Q: The target is the ferredoxin subunit of 3-phenylpropionate/cinnamic acid dioxygenase: MRYVVGAVSDLPPGSSTIVYPDKVKSGIGVFNVEGQFYALKNTCPHMGGPLCKGKVRGTSQAELPADRLPEMHWVRDGEIVACPWHHWEFEIKTGRTIFESKQKVRSYPVKVESPEELERLKAGVETVPVTIEGATVVLEV

The starting nanobody is: EVQLVESGGGVVQPGGSLRLSCVASRIDLEYHNMAWYRQTPGNQRDWLATITSYGRTYYADSVKGRFTVSRDNAKNTVYLQMNSLRPEDTALYYCRDLDDDYWGQGTLVTVSS

A model of the two together, with the target as the first chain:
Amino acid sequence: MRYVVGAVSDLPPGSSTIVYPDKVKSGIGVFNVEGQFYALKNTCPHMGGPLCKGKVRGTSQAELPADRLPEMHWVRDGEIVACPWHHWEFEIKTGRTIFESKQKVRSYPVKVESPEELERLKAGVETVPVTIEGATVVLEV
Amino acid sequence: EVQLVESGGGVVQPGGSLRLSCVASRIDLEYHNMAWYRQTPGNQRDWLATITSYGRTYYADSVKGRFTVSRDNAKNTVYLQMNSLRPEDTALYYCRDLDDDYWGQGTLVTVSS
């Protein structure tokens, strides 16, 4: 079913929010990564922590050049969320850990819909603000 | 209680510059993603710029190249440097804490010849 998250202007690049559809009591985090929206279940597969309350950040990466010492670089800023309990790092775009673990957080489809398109879909939406006047972030639960 | 206080608004001629400040109390801005918005009467607030806790910045197309967001963590302050101001930049300007959804009360910028 479709779930209205909110106006695009309320979720600018670099922001996120957590919504709580009836079917997903732990919540779903919705993230704007450079103008594109992604959604992850708010339950870390490690120990069940509230993943989407974690910090959105980058991660470190080693550079191993043949002719000088290894260097660590901060990369992928805005693409990684770190669980607040044990700091496991997950790709926002895929829900996968960034290490060689096979762990994955459930992802949910997200669309941006016009006010006209939203009016045609109202009957299937759990919650709809009556006065949405701009492009809207809609989650498929 | 958390407060965000904007300042630096005023009257400026077209082509002029202003720097807005947003000072926070009772939170450490170093760990927060912050944004600037503006609003004219009868309209929604328009997002202008974001600065993440790691210093990455994003801009709306309408202000890209003219506005620069920055932060000074030692002063717990976020800035918006506004250059090449135009009459359509006249608005009430707000800072917003994107993580906890706090808003300031705004500072007025008027661009008028």

A: Every structure and binding outcome here is predicted, not measured.

Q: Numbering sequentially along each chain, what does Y54F in the binder's CDR2 do?

A: It is expected to hurt. The edit removes the tyrosine's hydroxyl, but neither the start nor the mutant has a reliable pose, so no contact explains the result. The start remains the running best.

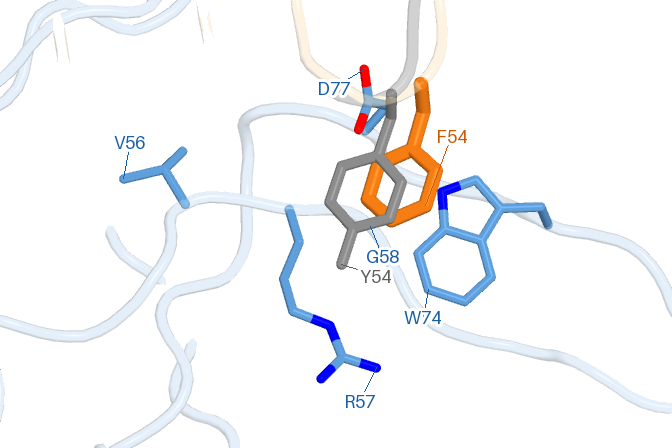
Y54F is shown near target V56, R57, G58, W74 and D77, with the old side chain gray, the new one orange and target residues blue. Only one of the repeated predictions is pictured each time, with dashes for its possible hydrogen bonds; the discussion ignores those that don't recur across predictions.

Q: What about S53Y/Y58F, both in CDR2?

A: This mutant is predicted to bind far more tightly, and it becomes the running best. A credible pose emerges where there was none. Binder Y53 hydrogen-bonds to target D77 and the backbone of target V56 and G58, while lying against target R57 and D77. Binder F58 rests on target P13 and E34.

Tyrosine reaches much farther than serine and offers both a ring and a polar tip, while phenylalanine plausibly suits proline's nonpolar face. The edits arrive together, so neither gets sole credit.

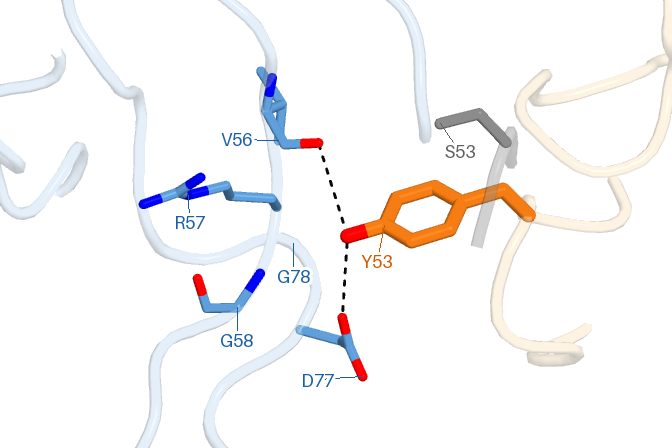
S53Y is shown with target V56, R57, G58, D77 and G78.

Q: How does R56L in CDR2 fare?

A: It is predicted to be strongly deleterious. Binder R56 forms a salt bridge with target E34, and with leucine there the model no longer places the binder reliably. A shorter, uncharged side chain cannot pair with the carboxylate, which probably accounts for the loss.

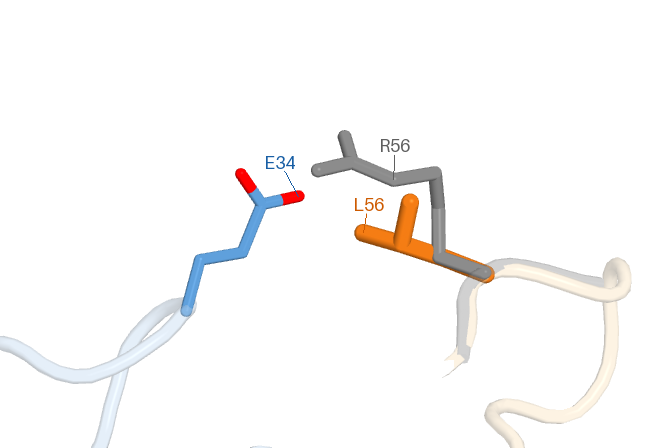
R56L is overlaid on the earlier design's pose, beside target E34.

Q: And E30R, in CDR1?

A: That is predicted to boost binding, and it joins S53Y/Y58F in the running best. Neither glutamate nor arginine at binder position 30 touches the target consistently, so the contacts do not explain the gain. Reversing the charge might alter longer-range electrostatics or the loop's shape, but that is conjecture.

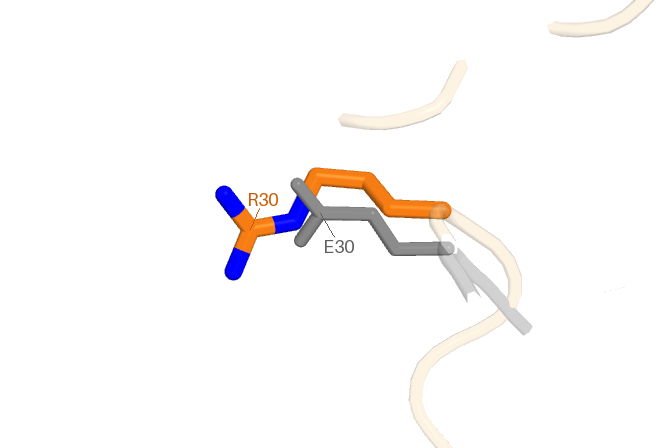
E30R is shown with no target residue close enough to be drawn.

Q: What happens with Y54N/R56Y in CDR2?

A: The mutant is a much poorer predicted binder. In the running best, binder Y54 hydrogen-bonds to target E34 and sits against target D77 and G78, while binder R56 pairs with that same glutamate. After the edits, no dependable pose remains.

Asparagine lacks tyrosine's reach and broad ring, and tyrosine lacks arginine's charge. Changing both partners of target E34 is a likely cause, though the cost cannot be divided between them.

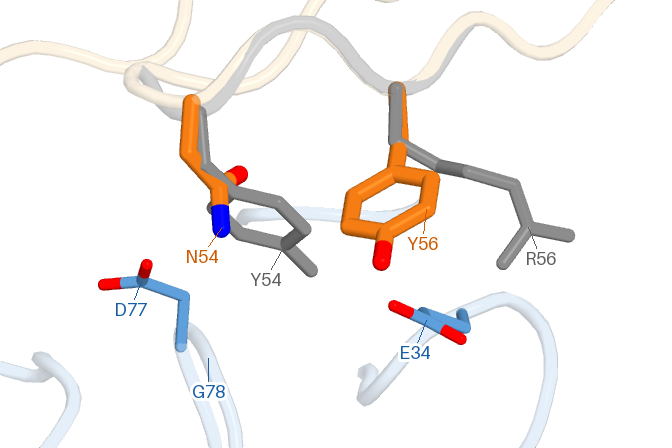
Y54N/R56Y is overlaid on the earlier design's pose, with target E34, D77 and G78.

Q: What is the prediction for Y53H/F58D, also in CDR2?

A: Binding is predicted to diminish sharply. In the running best, binder Y53 nestles against target D77 and hydrogen-bonds to it and to the backbone of target G58 and G78. Binder F58 covers target P13 and E34. The mutant has no trustworthy placement.

Histidine may be too short to make the tyrosine's bonds, and aspartate would put a negative charge beside target E34 while giving up the ring on the proline. Either edit could be responsible.

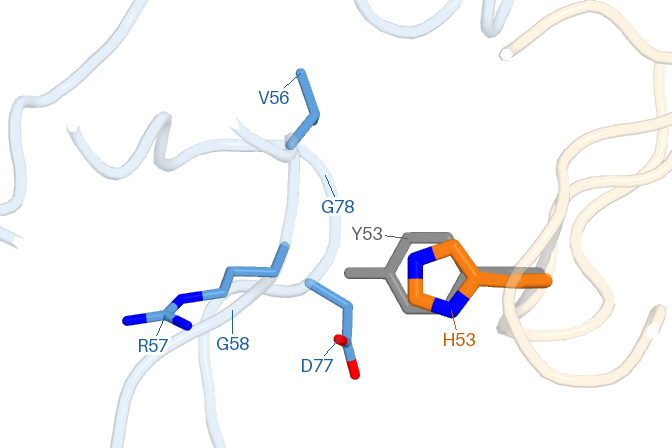
Y53H is overlaid on the earlier design's pose, with target V56, R57, G58, D77 and G78.

Q: How about D28S/F58Y, in CDR1 and CDR2?

A: This pair is predicted to bind more weakly. Binder position 28 has no lasting contact with either side chain, and binder Y58 lies on target P13 and E34 as phenylalanine does.

The differences appear elsewhere. Binder Y53 loses its bond to the backbone of target G58, binder N33 no longer presses on target G14, and binder W47 leaves target S9. In exchange, binder Y53 meets target K55, and binder Y54 touches target R57 and bonds to the backbone of target G78. The rearranged fit seems less favorable, but this mutant cannot show which edit causes it.

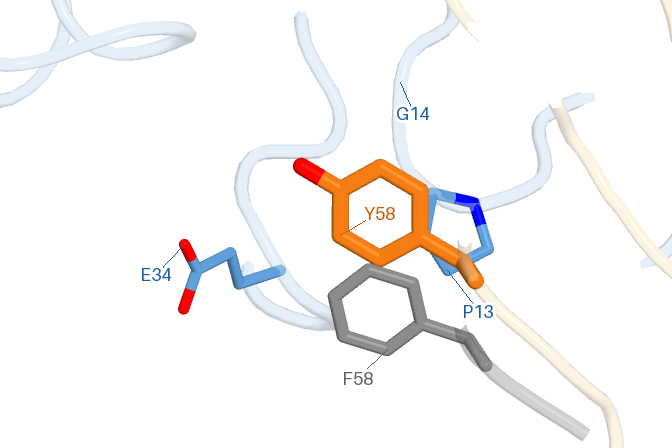
F58Y is shown with target P13, G14 and E34.

Q: What does Y53L/R96Y, in CDR2 and CDR3, do?

A: It is expected to hurt badly. Binder Y53 bonds to target D77 and the nearby backbone, and binder R96 bonds to the backbone of target D10, in a short helix. With both replaced, the pose becomes uncertain.

Leucine's side chain cannot hydrogen-bond, and a rigid tyrosine may not reach the backbone as a flexible arginine does. Two separate polar anchors change at once, so their individual worth stays unresolved.

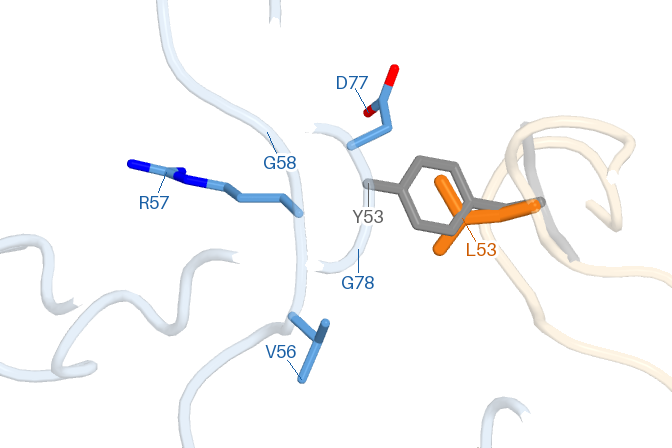
Y53L is overlaid on the earlier design's pose, with target V56, R57, G58, D77 and G78.

Q: And R56I in CDR2?

A: The predicted effect is strongly deleterious. Isoleucine cannot make binder R56's salt bridge to target E34, and the binder again lacks a reliable pose. Leucine, isoleucine and, in a double mutant, tyrosine all remove the positive charge and all fare poorly, which suggests that the charge pairing matters.

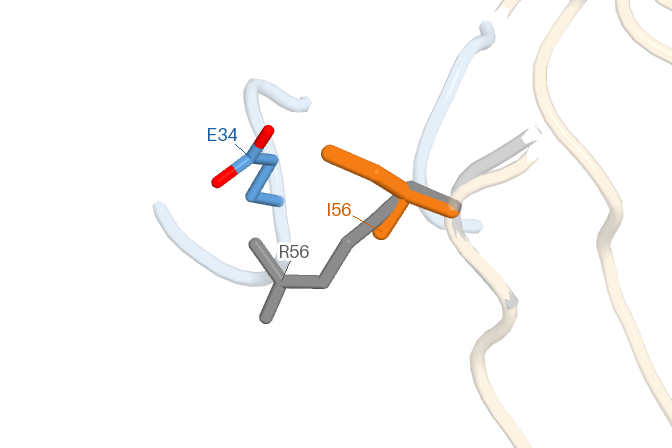
R56I is overlaid on the earlier design's pose, beside target E34.

Q: What comes of N33R in CDR1?

A: It is predicted to be roughly neutral, so the running best keeps asparagine. Binder N33 touches target G14 and hydrogen-bonds to its backbone. Arginine keeps that bond, lies along target S15 and adds a bond to target S16.

The pose also moves. Binder Y53 gives up its bonds to target D77 and the G58 backbone, and binder W47 leaves target S9. Meanwhile binder Y53 gains contact with target K55 and V56, and binder Y54 with target R57. The longer side chain's gains seem to be offset by losses elsewhere.

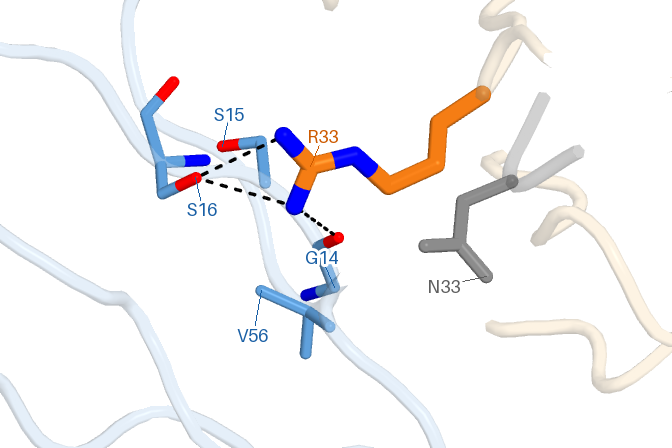
N33R is shown with target G14, S15, S16 and V56.

Q: What about T52L/D99R, in CDR2 and CDR3?

A: This mutant is a better predicted binder, and both edits enter the running best. Neither original residue contacts the target consistently. Binder L52 now just grazes target P13, G14 and E34, and binder R99 lies against target K55.

That places two positive charges close together, which is normally unfavorable, so the contacts offer no clear explanation. Packing between the long side chains might compensate, or leucine might fill a little space. Neither edit is tested alone.

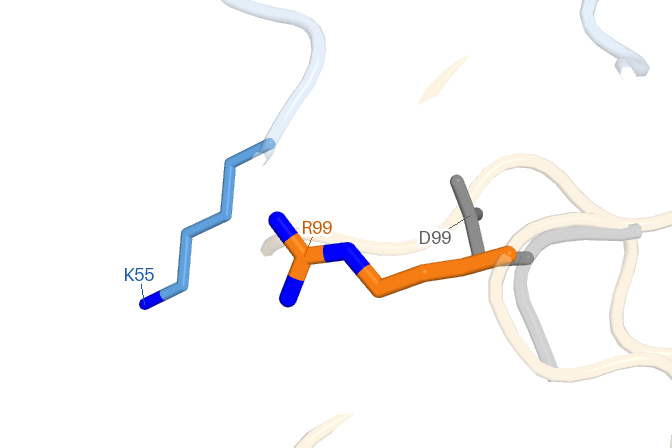
D99R is shown beside target K55.

Q: How does L98H in CDR3 turn out?

A: It is predicted to bind far more weakly. Binder L98 fits against target P12, G14 and S15, whereas the histidine mutant has no convincing pose. A proline, a glycine and a small serine make a compact surface that probably suits a nonpolar, aliphatic side chain better than a flat, polar ring.

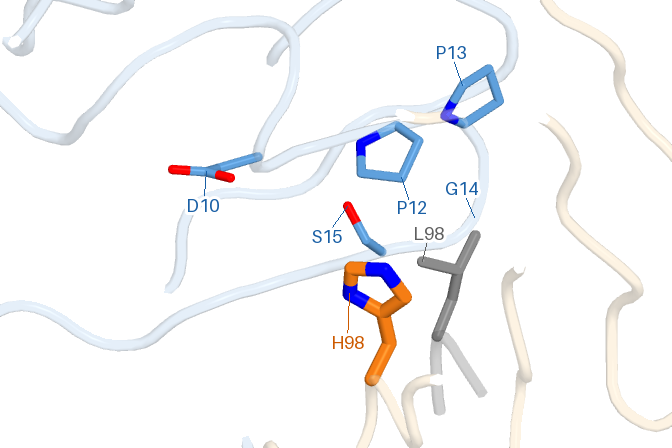
L98H is shown with target D10, P12, P13, G14 and S15.

Q: What does F58Y in CDR2 do by itself?

A: It is expected to hurt considerably. The ring still rests on target P13 and E34, but binder Y53 loses its bonds to the backbone of target G58 and G78, and binder L98 loses touch with target G14.

The only chemical change is an added hydroxyl, so accommodating it seems to disturb the fit at a distance. D28S/F58Y also loses the bond to target G58. Here the single edit isolates a predicted preference for phenylalanine.

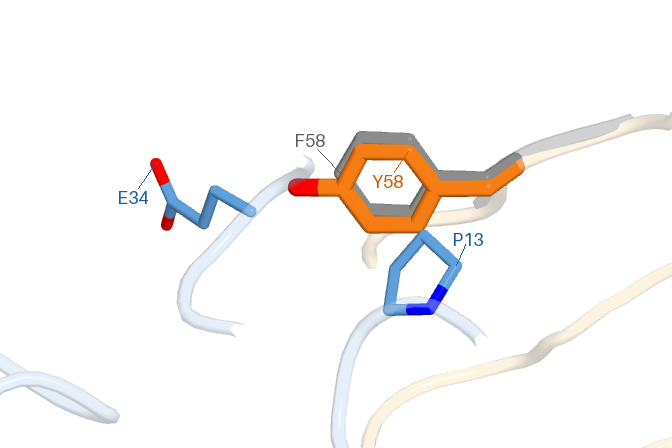
F58Y is shown with target P13 and E34.

Q: And Y53R in CDR2?

A: It is predicted to diminish binding. Tyrosine's contacts with target D77 and the backbone of target G58 and G78 disappear. Arginine might seem a natural partner for the aspartate, but it instead lies on target R57, close to the like charge of target K55.

Binder L52 picks up target D77 and binder Y54 picks up target R57 and G58. However, binder Y54 loses its bond to target E34, and binder N33 no longer rests on target G14. The lost hydrogen bonds probably outweigh the new packing.

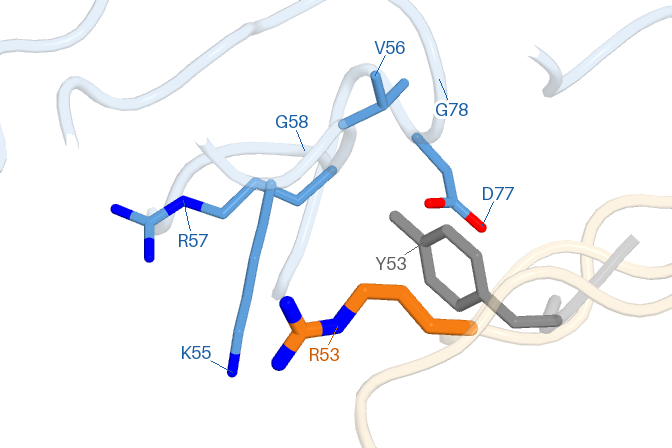
Y53R is shown with target K55, V56, R57, G58, D77 and G78.

Q: What happens with F58P in CDR2?

A: The mutant is a far poorer predicted binder. Proline still touches target P13 but does not reach target E34 as phenylalanine does, and the pose moves. Binder Y53 loses its bonds to the backbone of target G58 and G78, and binder N33 its packing on target G14. Proline's small ring and constrained backbone may both contribute.

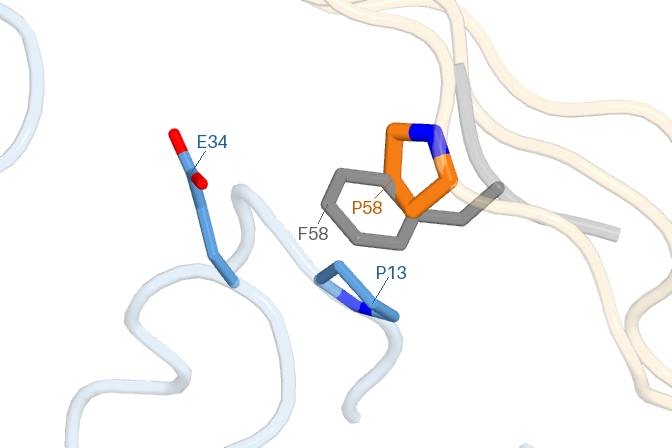
F58P is shown with target P13 and E34.

Q: Which design is best overall?

A: The one carrying E30R/T52L/S53Y/Y58F/D99R, which has a well-defined modelled interface and is predicted to bind far more tightly than the start: EVQLVESGGGVVQPGGSLRLSCVASRIDLRYHNMAWYRQTPGNQRDWLATILYYGRTFYADSVKGRFTVSRDNAKNTVYLQMNSLRPEDTALYYCRDLRDDYWGQGTLVTVSS

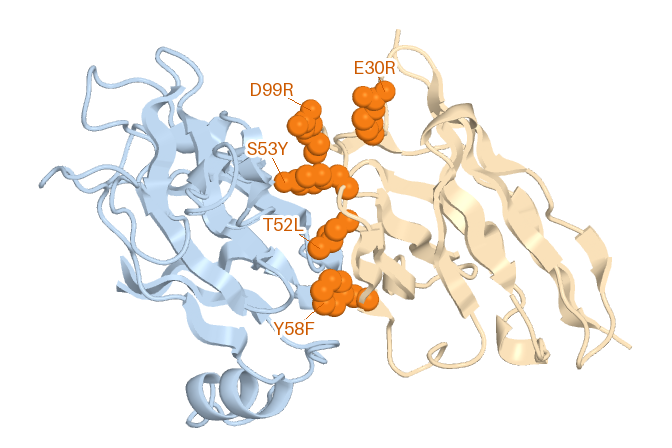
The final complex is shown with the target pale blue, the binder pale orange and side chains that differ from the start as orange spheres.

Q: What does this target want from a binder?

A: The predictions favor a CDR2 that combines aromatic packing with specific polar contacts. Binder position 53 favors tyrosine, bonding to target D77 and the nearby backbone. Target E34 takes a salt bridge from binder R56 and a hydrogen bond from binder Y54.

Along target P12 to S15, the predictions favor nonpolar cover from phenylalanine at binder position 58 and leucine at 98, with framework W47 alongside. Binder N33, Y37, T50 and R96 bond to the backbone of target G14, S9, P13 and D10 respectively, though only N33 is varied alone. E30R and the T52L/D99R pair are favored for less clear reasons.

The predictions argue against uncharged replacements at binder position 56, arginine at 53, histidine at 98, and tyrosine or proline at 58. They also caution against edits that keep or add a local contact while pulling binder Y53 away from its hydrogen bonds.